The target is the sulfur carrier protein ThiS from a Nitrososphaeria archaeon.

Target sequence: MTKVRTKYLAAMREFTEKPGEEIELPENATITTYIEEILKRYPEAKKYLLSNDGKLRDGINVAVNGDVVPRSRYEQTLLRDGDEVVIIPPIAGG

Starting nanobody, numbered sequentially like the target: QVQLQESGGGLVQAGGSLRLSCAASGNILRLHVVGWYRQAPGKEREFVAAIWLFGVTYYADSVKGRFTISRDNAKNTVYLQMNSLKPEDTAVYYCASWSGSYWGQGTQVTVSS

Folding the sequences together gives this model.
Amino acid sequence: MTKVRTKYLAAMREFTEKPGEEIELPENATITTYIEEILKRYPEAKKYLLSNDGKLRDGINVAVNGDVVPRSRYEQTLLRDGDEVVIIPPIAGG
Amino acid sequence: QVQLQESGGGLVQAGGSLRLSCAASGNILRLHVVGWYRQAPGKEREFVAAIWLFGVTYYADSVKGRFTISRDNAKNTVYLQMNSLKPEDTAVYYCASWSGSYWGQGTQVTVSS
């Protein structure tokens, strides 16, 4: 199990009703694993995070320990215990 | 290295059902998210449904409640159960990885009125 910390910004704070939390993820979890866990916990965030073509909406990014990760790398970017993972909202806020 | 092959298409009357299969030649666990897309003649390809490795699903509004996506990782296969089919569902259906790097060849679904 891998424990990460997350903070919820903009609309994500509304969907989750909290500023952040710790999330347990399976071994070898990636950024994509983290995204799936968020969608599982907060199904109402699906239309905010996913576009009509079933992909992550343009403008939504994920940062790990303050560094925005290129979206092409989400399926390969492993998360480690104690990482801070944050969904970065689009500029327009939604 | 991962090849996707759709099957299960055919001709069906409106109101009928079909089940599409998307078989992977490699290990489908390498594809965290697999989706179904469709393209009707003269139209742009559109999203139908997606399934994530641990079971989260997402559906286009036009098929929600009628279509069900599922995956069987042990069989290296993703399924699309299509119920209450309408003529508007007529299209070539493709399965694809979330990145768009792997696409199947497509399977034709024709719904007659």

All structures and binding effects here are inferred by computation, not observed in experiments.

Introducing V to K at position 56 and W to L at position 98 sharply lowers the binder's predicted affinity. Its V56 in CDR2 lies against target E36, L39 and K40, while its W98 in CDR3 covers target T32, K55 and L56 and hydrogen-bonds to the G54 and K55 backbone. No reliable complex emerges. Charge near target K40 or loss of the indole could be responsible, so the starting sequence remains the working design.

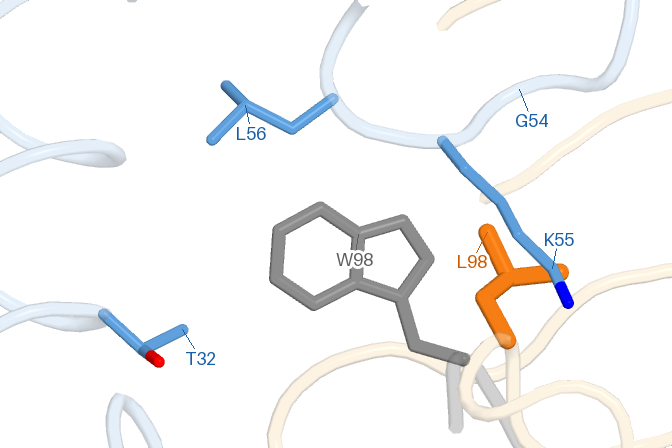
W to L at position 98 near target T32, G54, K55 and L56, overlaid on the earlier pose, with the old side chain gray, the new orange and the target blue. Throughout, dashed lines are the polar contacts of just the one model drawn; some don't hold up in repeat predictions, and the text doesn't count them.

Next is W to M at position 52, and predicted affinity is much worse. The binder's W52 in CDR2 rests on target T32, I35, E36, L39 and L50, a largely hydrophobic patch. With methionine the binding mode becomes uncertain, perhaps because a flexible chain cannot replace a flat ring.

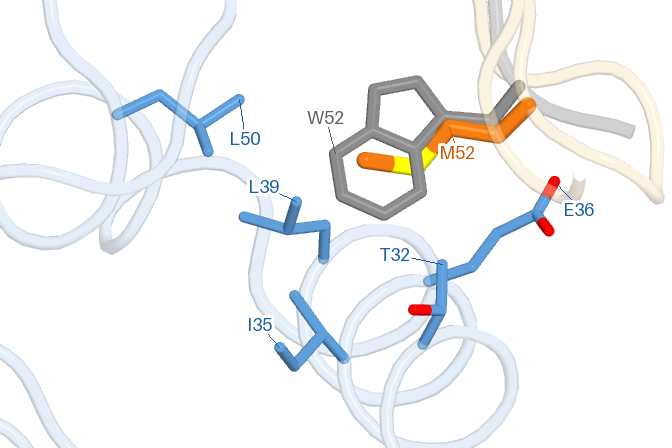
W to M at position 52, with target T32, I35, E36, L39 and L50.

Our model suggests that F to W at position 54 with V to I at position 56 greatly hinders recognition. The binder's F54 in CDR2 touches target P26 and E36, and both edited residues normally make backbone hydrogen bonds to E36. Extra bulk may disturb this arrangement, but the variant has no dependable placement to inspect.

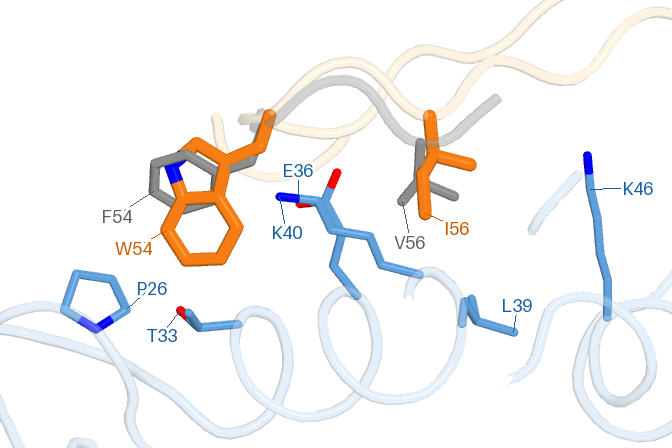
Edits F to W at 54 and V to I at 56, near target P26, E36, L39 and K40.

Introducing F to L at position 54, again with V to I at position 56, is predicted to weaken binding severely. Leucine removes the ring beside target P26, and the complex is again unresolved. The shared isoleucine is a suspect, though it is never tested alone.

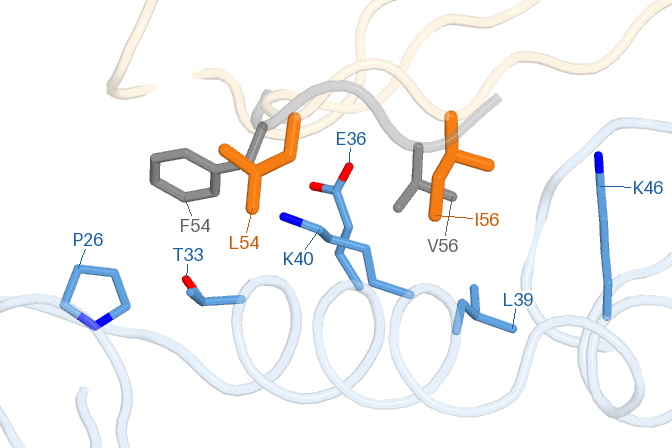
Edits F to L at 54 and V to I at 56, near target P26, E36, L39 and K40.

For V to I at position 56 plus Y to K at position 58, computed affinity drops steeply. The binder's Y58 in CDR2 lies along target K46, L50 and G54 and hydrogen-bonds to the S51 backbone. Lysine could be repelled by target K46, but without a trustworthy structure neither edit can be singled out.

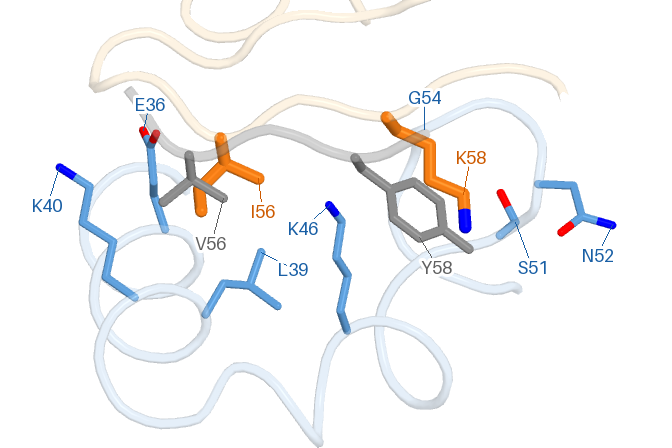
Edits V to I at 56 and Y to K at 58, near target L39, K40, K46 and S51.

The model suggests that F to G at position 54 hinders recognition. Glycine keeps the backbone hydrogen bond to target E36 but gives up the packing against P26 and E36, so the side chain appears to contribute in its own right. The salt bridge from binder framework residue D61 to target K47 also disappears.

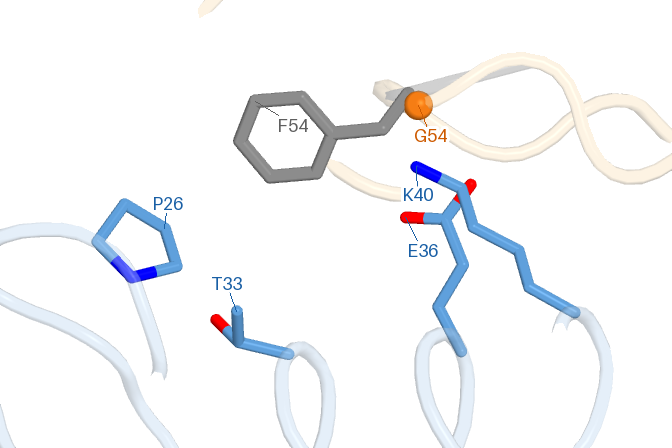
F to G at position 54, with target P26, T33, E36 and K40.

Introducing Y to W at position 58 greatly reduces predicted affinity. Tryptophan still touches target K46 and L50, but loses the G54 contact and the S51 hydrogen bond. Binder D61 also loses its salt bridge, and binder W98 its bond to target G54. The site seems to suit tyrosine's size and hydroxyl better than a larger ring.

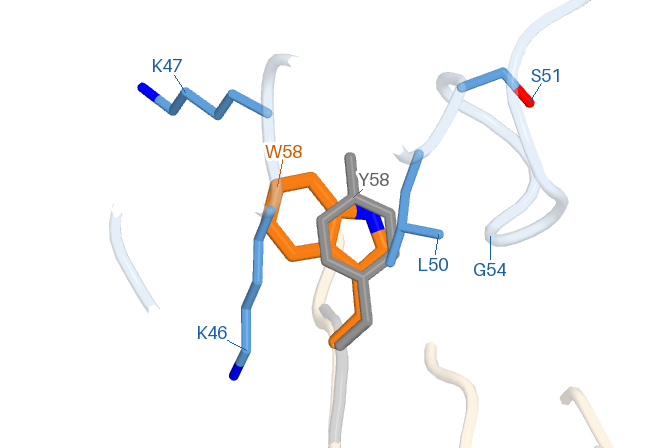
Y to W at position 58, with target K46, L50, S51 and G54.

With T to S at position 57, in CDR2, predicted affinity worsens. Both residues make the same backbone hydrogen bond to target K46, so local contacts do not explain it. Binder K64 now comes close to target K47, and repulsion between them may contribute.

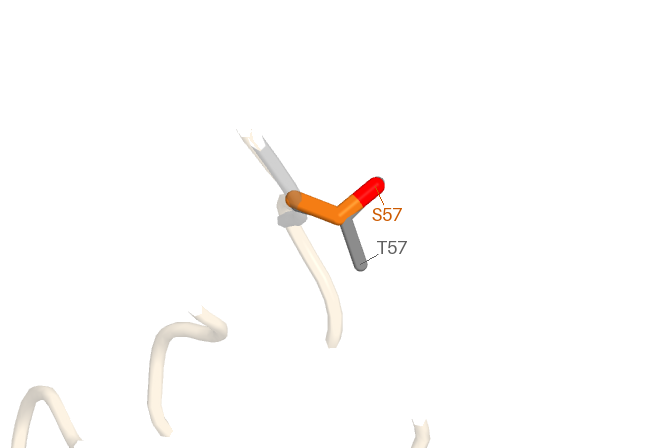
T to S at position 57, with no target residue near enough to draw.

Modelling suggests that W to E at position 52 with Y to Q at position 58 strongly impairs recognition. No convincing complex forms. Both rings that contact target L50 are gone, and an acid at a hydrophobic patch beside target E36 is plausibly a poor match.

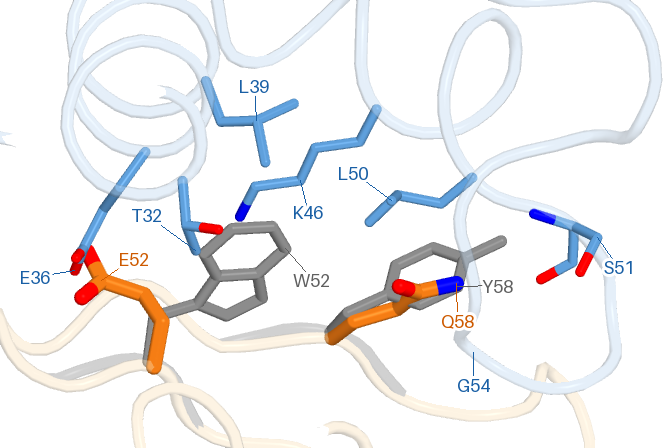
Edits W to E at 52 and Y to Q at 58, overlaid on the earlier pose near target E36, L39, K46 and L50.

Introducing H to Y at position 32 is expected to cut affinity sharply. The binder's H32 in CDR1 sits against target T32 and T33 and hydrogen-bonds to E36. Tyrosine may be too long to make that bond in the same space, although the variant's placement is too uncertain to tell.

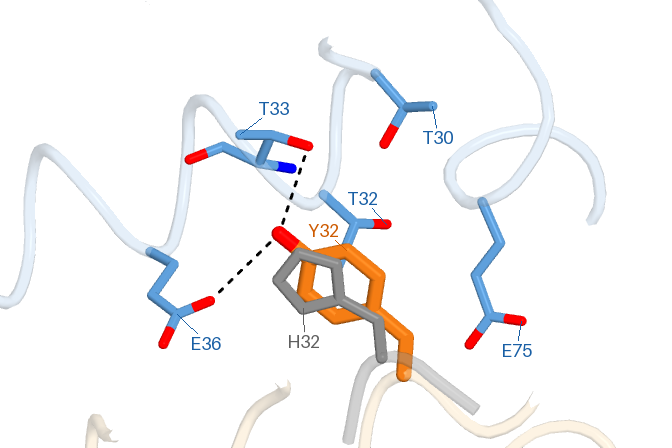
H to Y at position 32, with target T32, T33, E36 and E75.

For H to N at position 32 and Y to N at position 58, computed affinity is far lower. Binder N32 keeps target T32, loses T33 and trades the E36 hydrogen bond for one to the E75 backbone. Binder N58 only grazes the tyrosine's former partners, and the bridge to target K47 is lost. A new backbone bond from binder L53 to target E36 apparently cannot compensate.

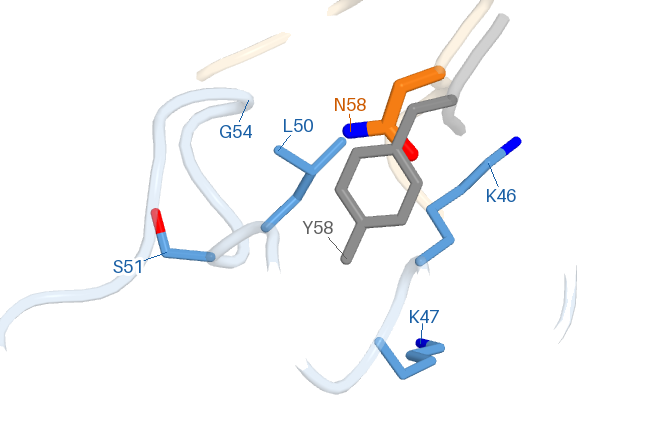
Y to N at position 58, with target K46, L50, S51 and G54.

The model suggests that W to Y at position 52 with G to K at position 100 greatly hinders recognition. Binder Y52 keeps target T32, E36 and L39 but loses I35 and L50. Position 100, in CDR3, has no stable contact before or after, though binder S99 gains a hydrogen bond to target E75. A hydroxyl at the hydrophobic patch may be costly, but the lysine could also matter.

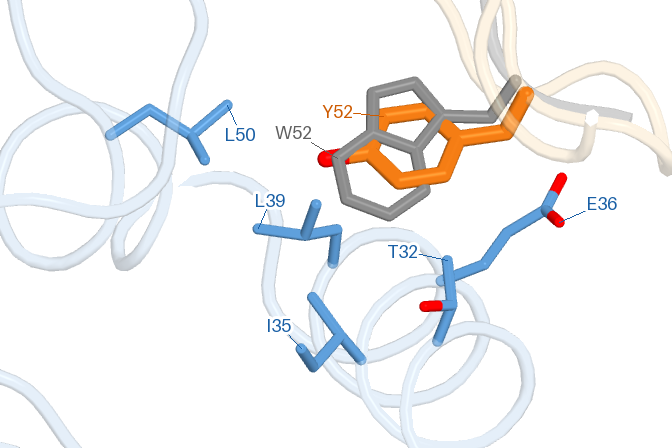
W to Y at position 52, with target T32, I35, E36, L39 and L50.

Introducing W to D at position 98 substantially lowers predicted affinity. Aspartate retains packing only on target K55, loses both hydrogen bonds to the target backbone and brings negative charge near target E75. Elsewhere binder W52 and Y58 gain contacts, but those to target T33, S51 and K47 from binder H32, Y58 and D61 are lost. The indole seems to support the wider interface.

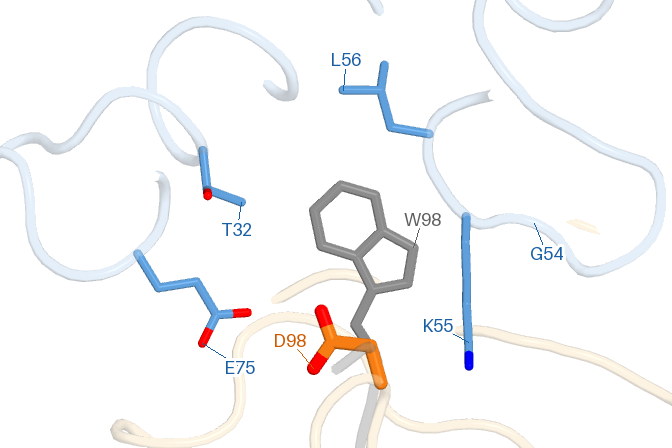
W to D at position 98, with target T32, G54, K55, L56 and E75.

With V to L at position 33, computed affinity falls heavily and no clear binding mode remains. The binder's V33 in CDR1 only brushes target T32 and E75, so its contacts explain little. Leucine might alter how the binder's own loops sit.

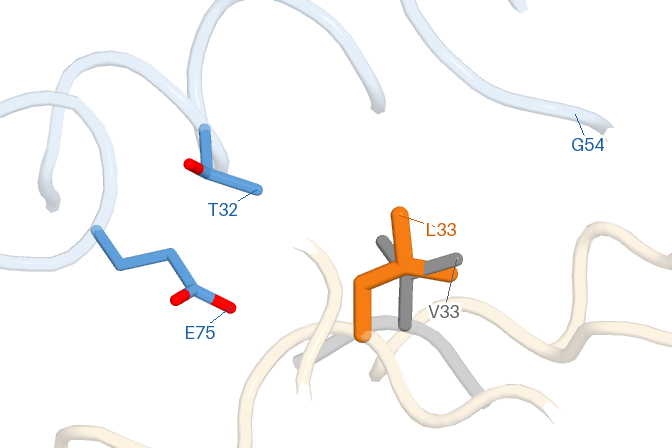
V to L at position 33, with target T32, G54 and E75.

Our model suggests that F to Y at position 54 enhances recognition. Tyrosine preserves the packing on target P26 and E36 and the backbone bond to E36. No new contact explains the gain, though a hydroxyl may suit the polar surroundings. This variant becomes the working design.

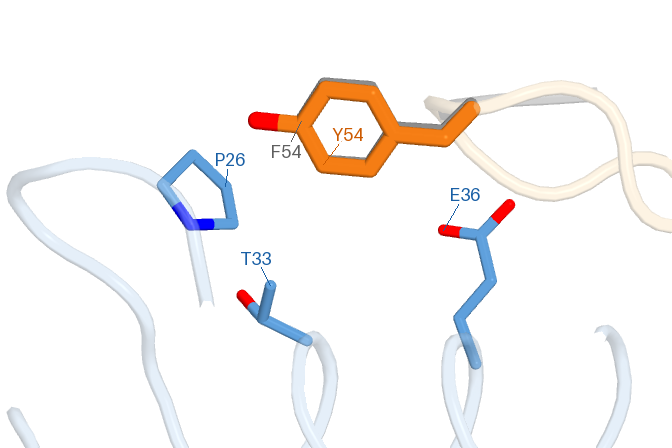
F to Y at position 54, with target P26, T33 and E36.

Introducing W to F at position 52 and G to Y at position 100 into that design raises predicted affinity. Binder F52 releases target T32 and I35 but keeps E36, L39 and, unlike the earlier tyrosine, L50. Binder G100 skimmed target K55, whereas Y100 has no lasting contact. Binder H32 now packs against target E75, Y54 against T33, and W98 against L50, although W98 loses its backbone bond to K55. A smaller nonpolar ring may let its neighbours settle closer, but neither edit is tested alone. Both are carried forward.

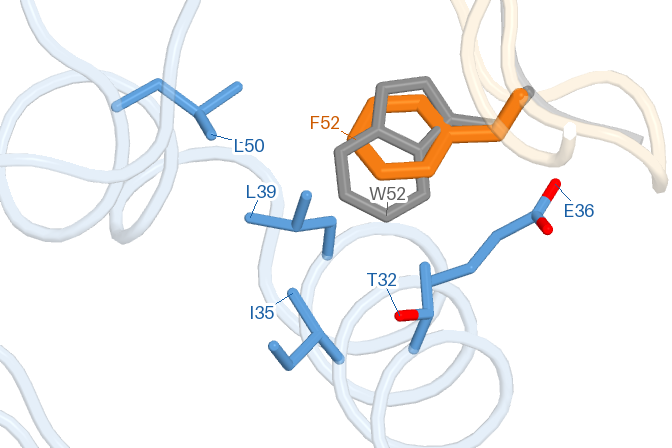
W to F at position 52, with target T32, I35, E36, L39 and L50.

The best design overall carries F52, Y54 and Y100, and has a confidently modelled interface: QVQLQESGGGLVQAGGSLRLSCAASGNILRLHVVGWYRQAPGKEREFVAAIFLYGVTYYADSVKGRFTISRDNAKNTVYLQMNSLKPEDTAVYYCASWSYSYWGQGTQVTVSS

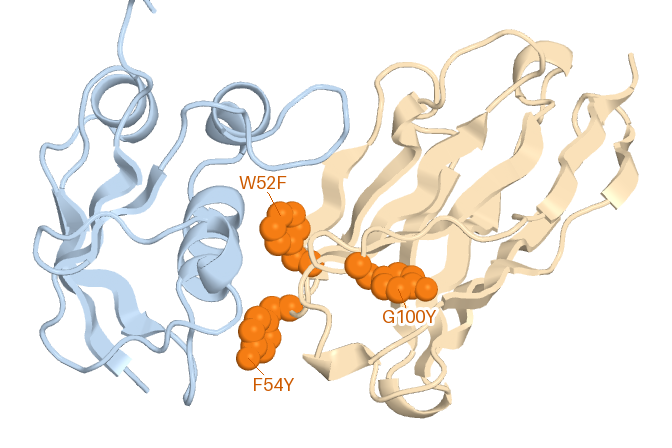
The final complex, with the target pale blue, the binder pale orange and the edited side chains as orange spheres.

For this target, the predictions favor a hydrophobic aromatic at binder position 52 against target L39 and L50, and an aromatic at 54 beside target P26, with tyrosine the best tried. They favor keeping binder Y58 and W98, which combine ring packing with hydrogen bonds to the backbone of the target's S51 to G54 loop. Target E36 is the polar hub, engaged by binder H32 and the backbone of binder residues 54 to 56. Binder F47 against target N52 to G54 and the binder D61 bridge to target K47 complete the interface, though neither was edited.

The predictions argue against stripping the rings from binder positions 52, 54, 58 or 98, enlarging 32, 33 or 58, or placing an acid near target E75. Even similar residues can be costly, so binder T57 is best kept, as is V56 on less direct evidence.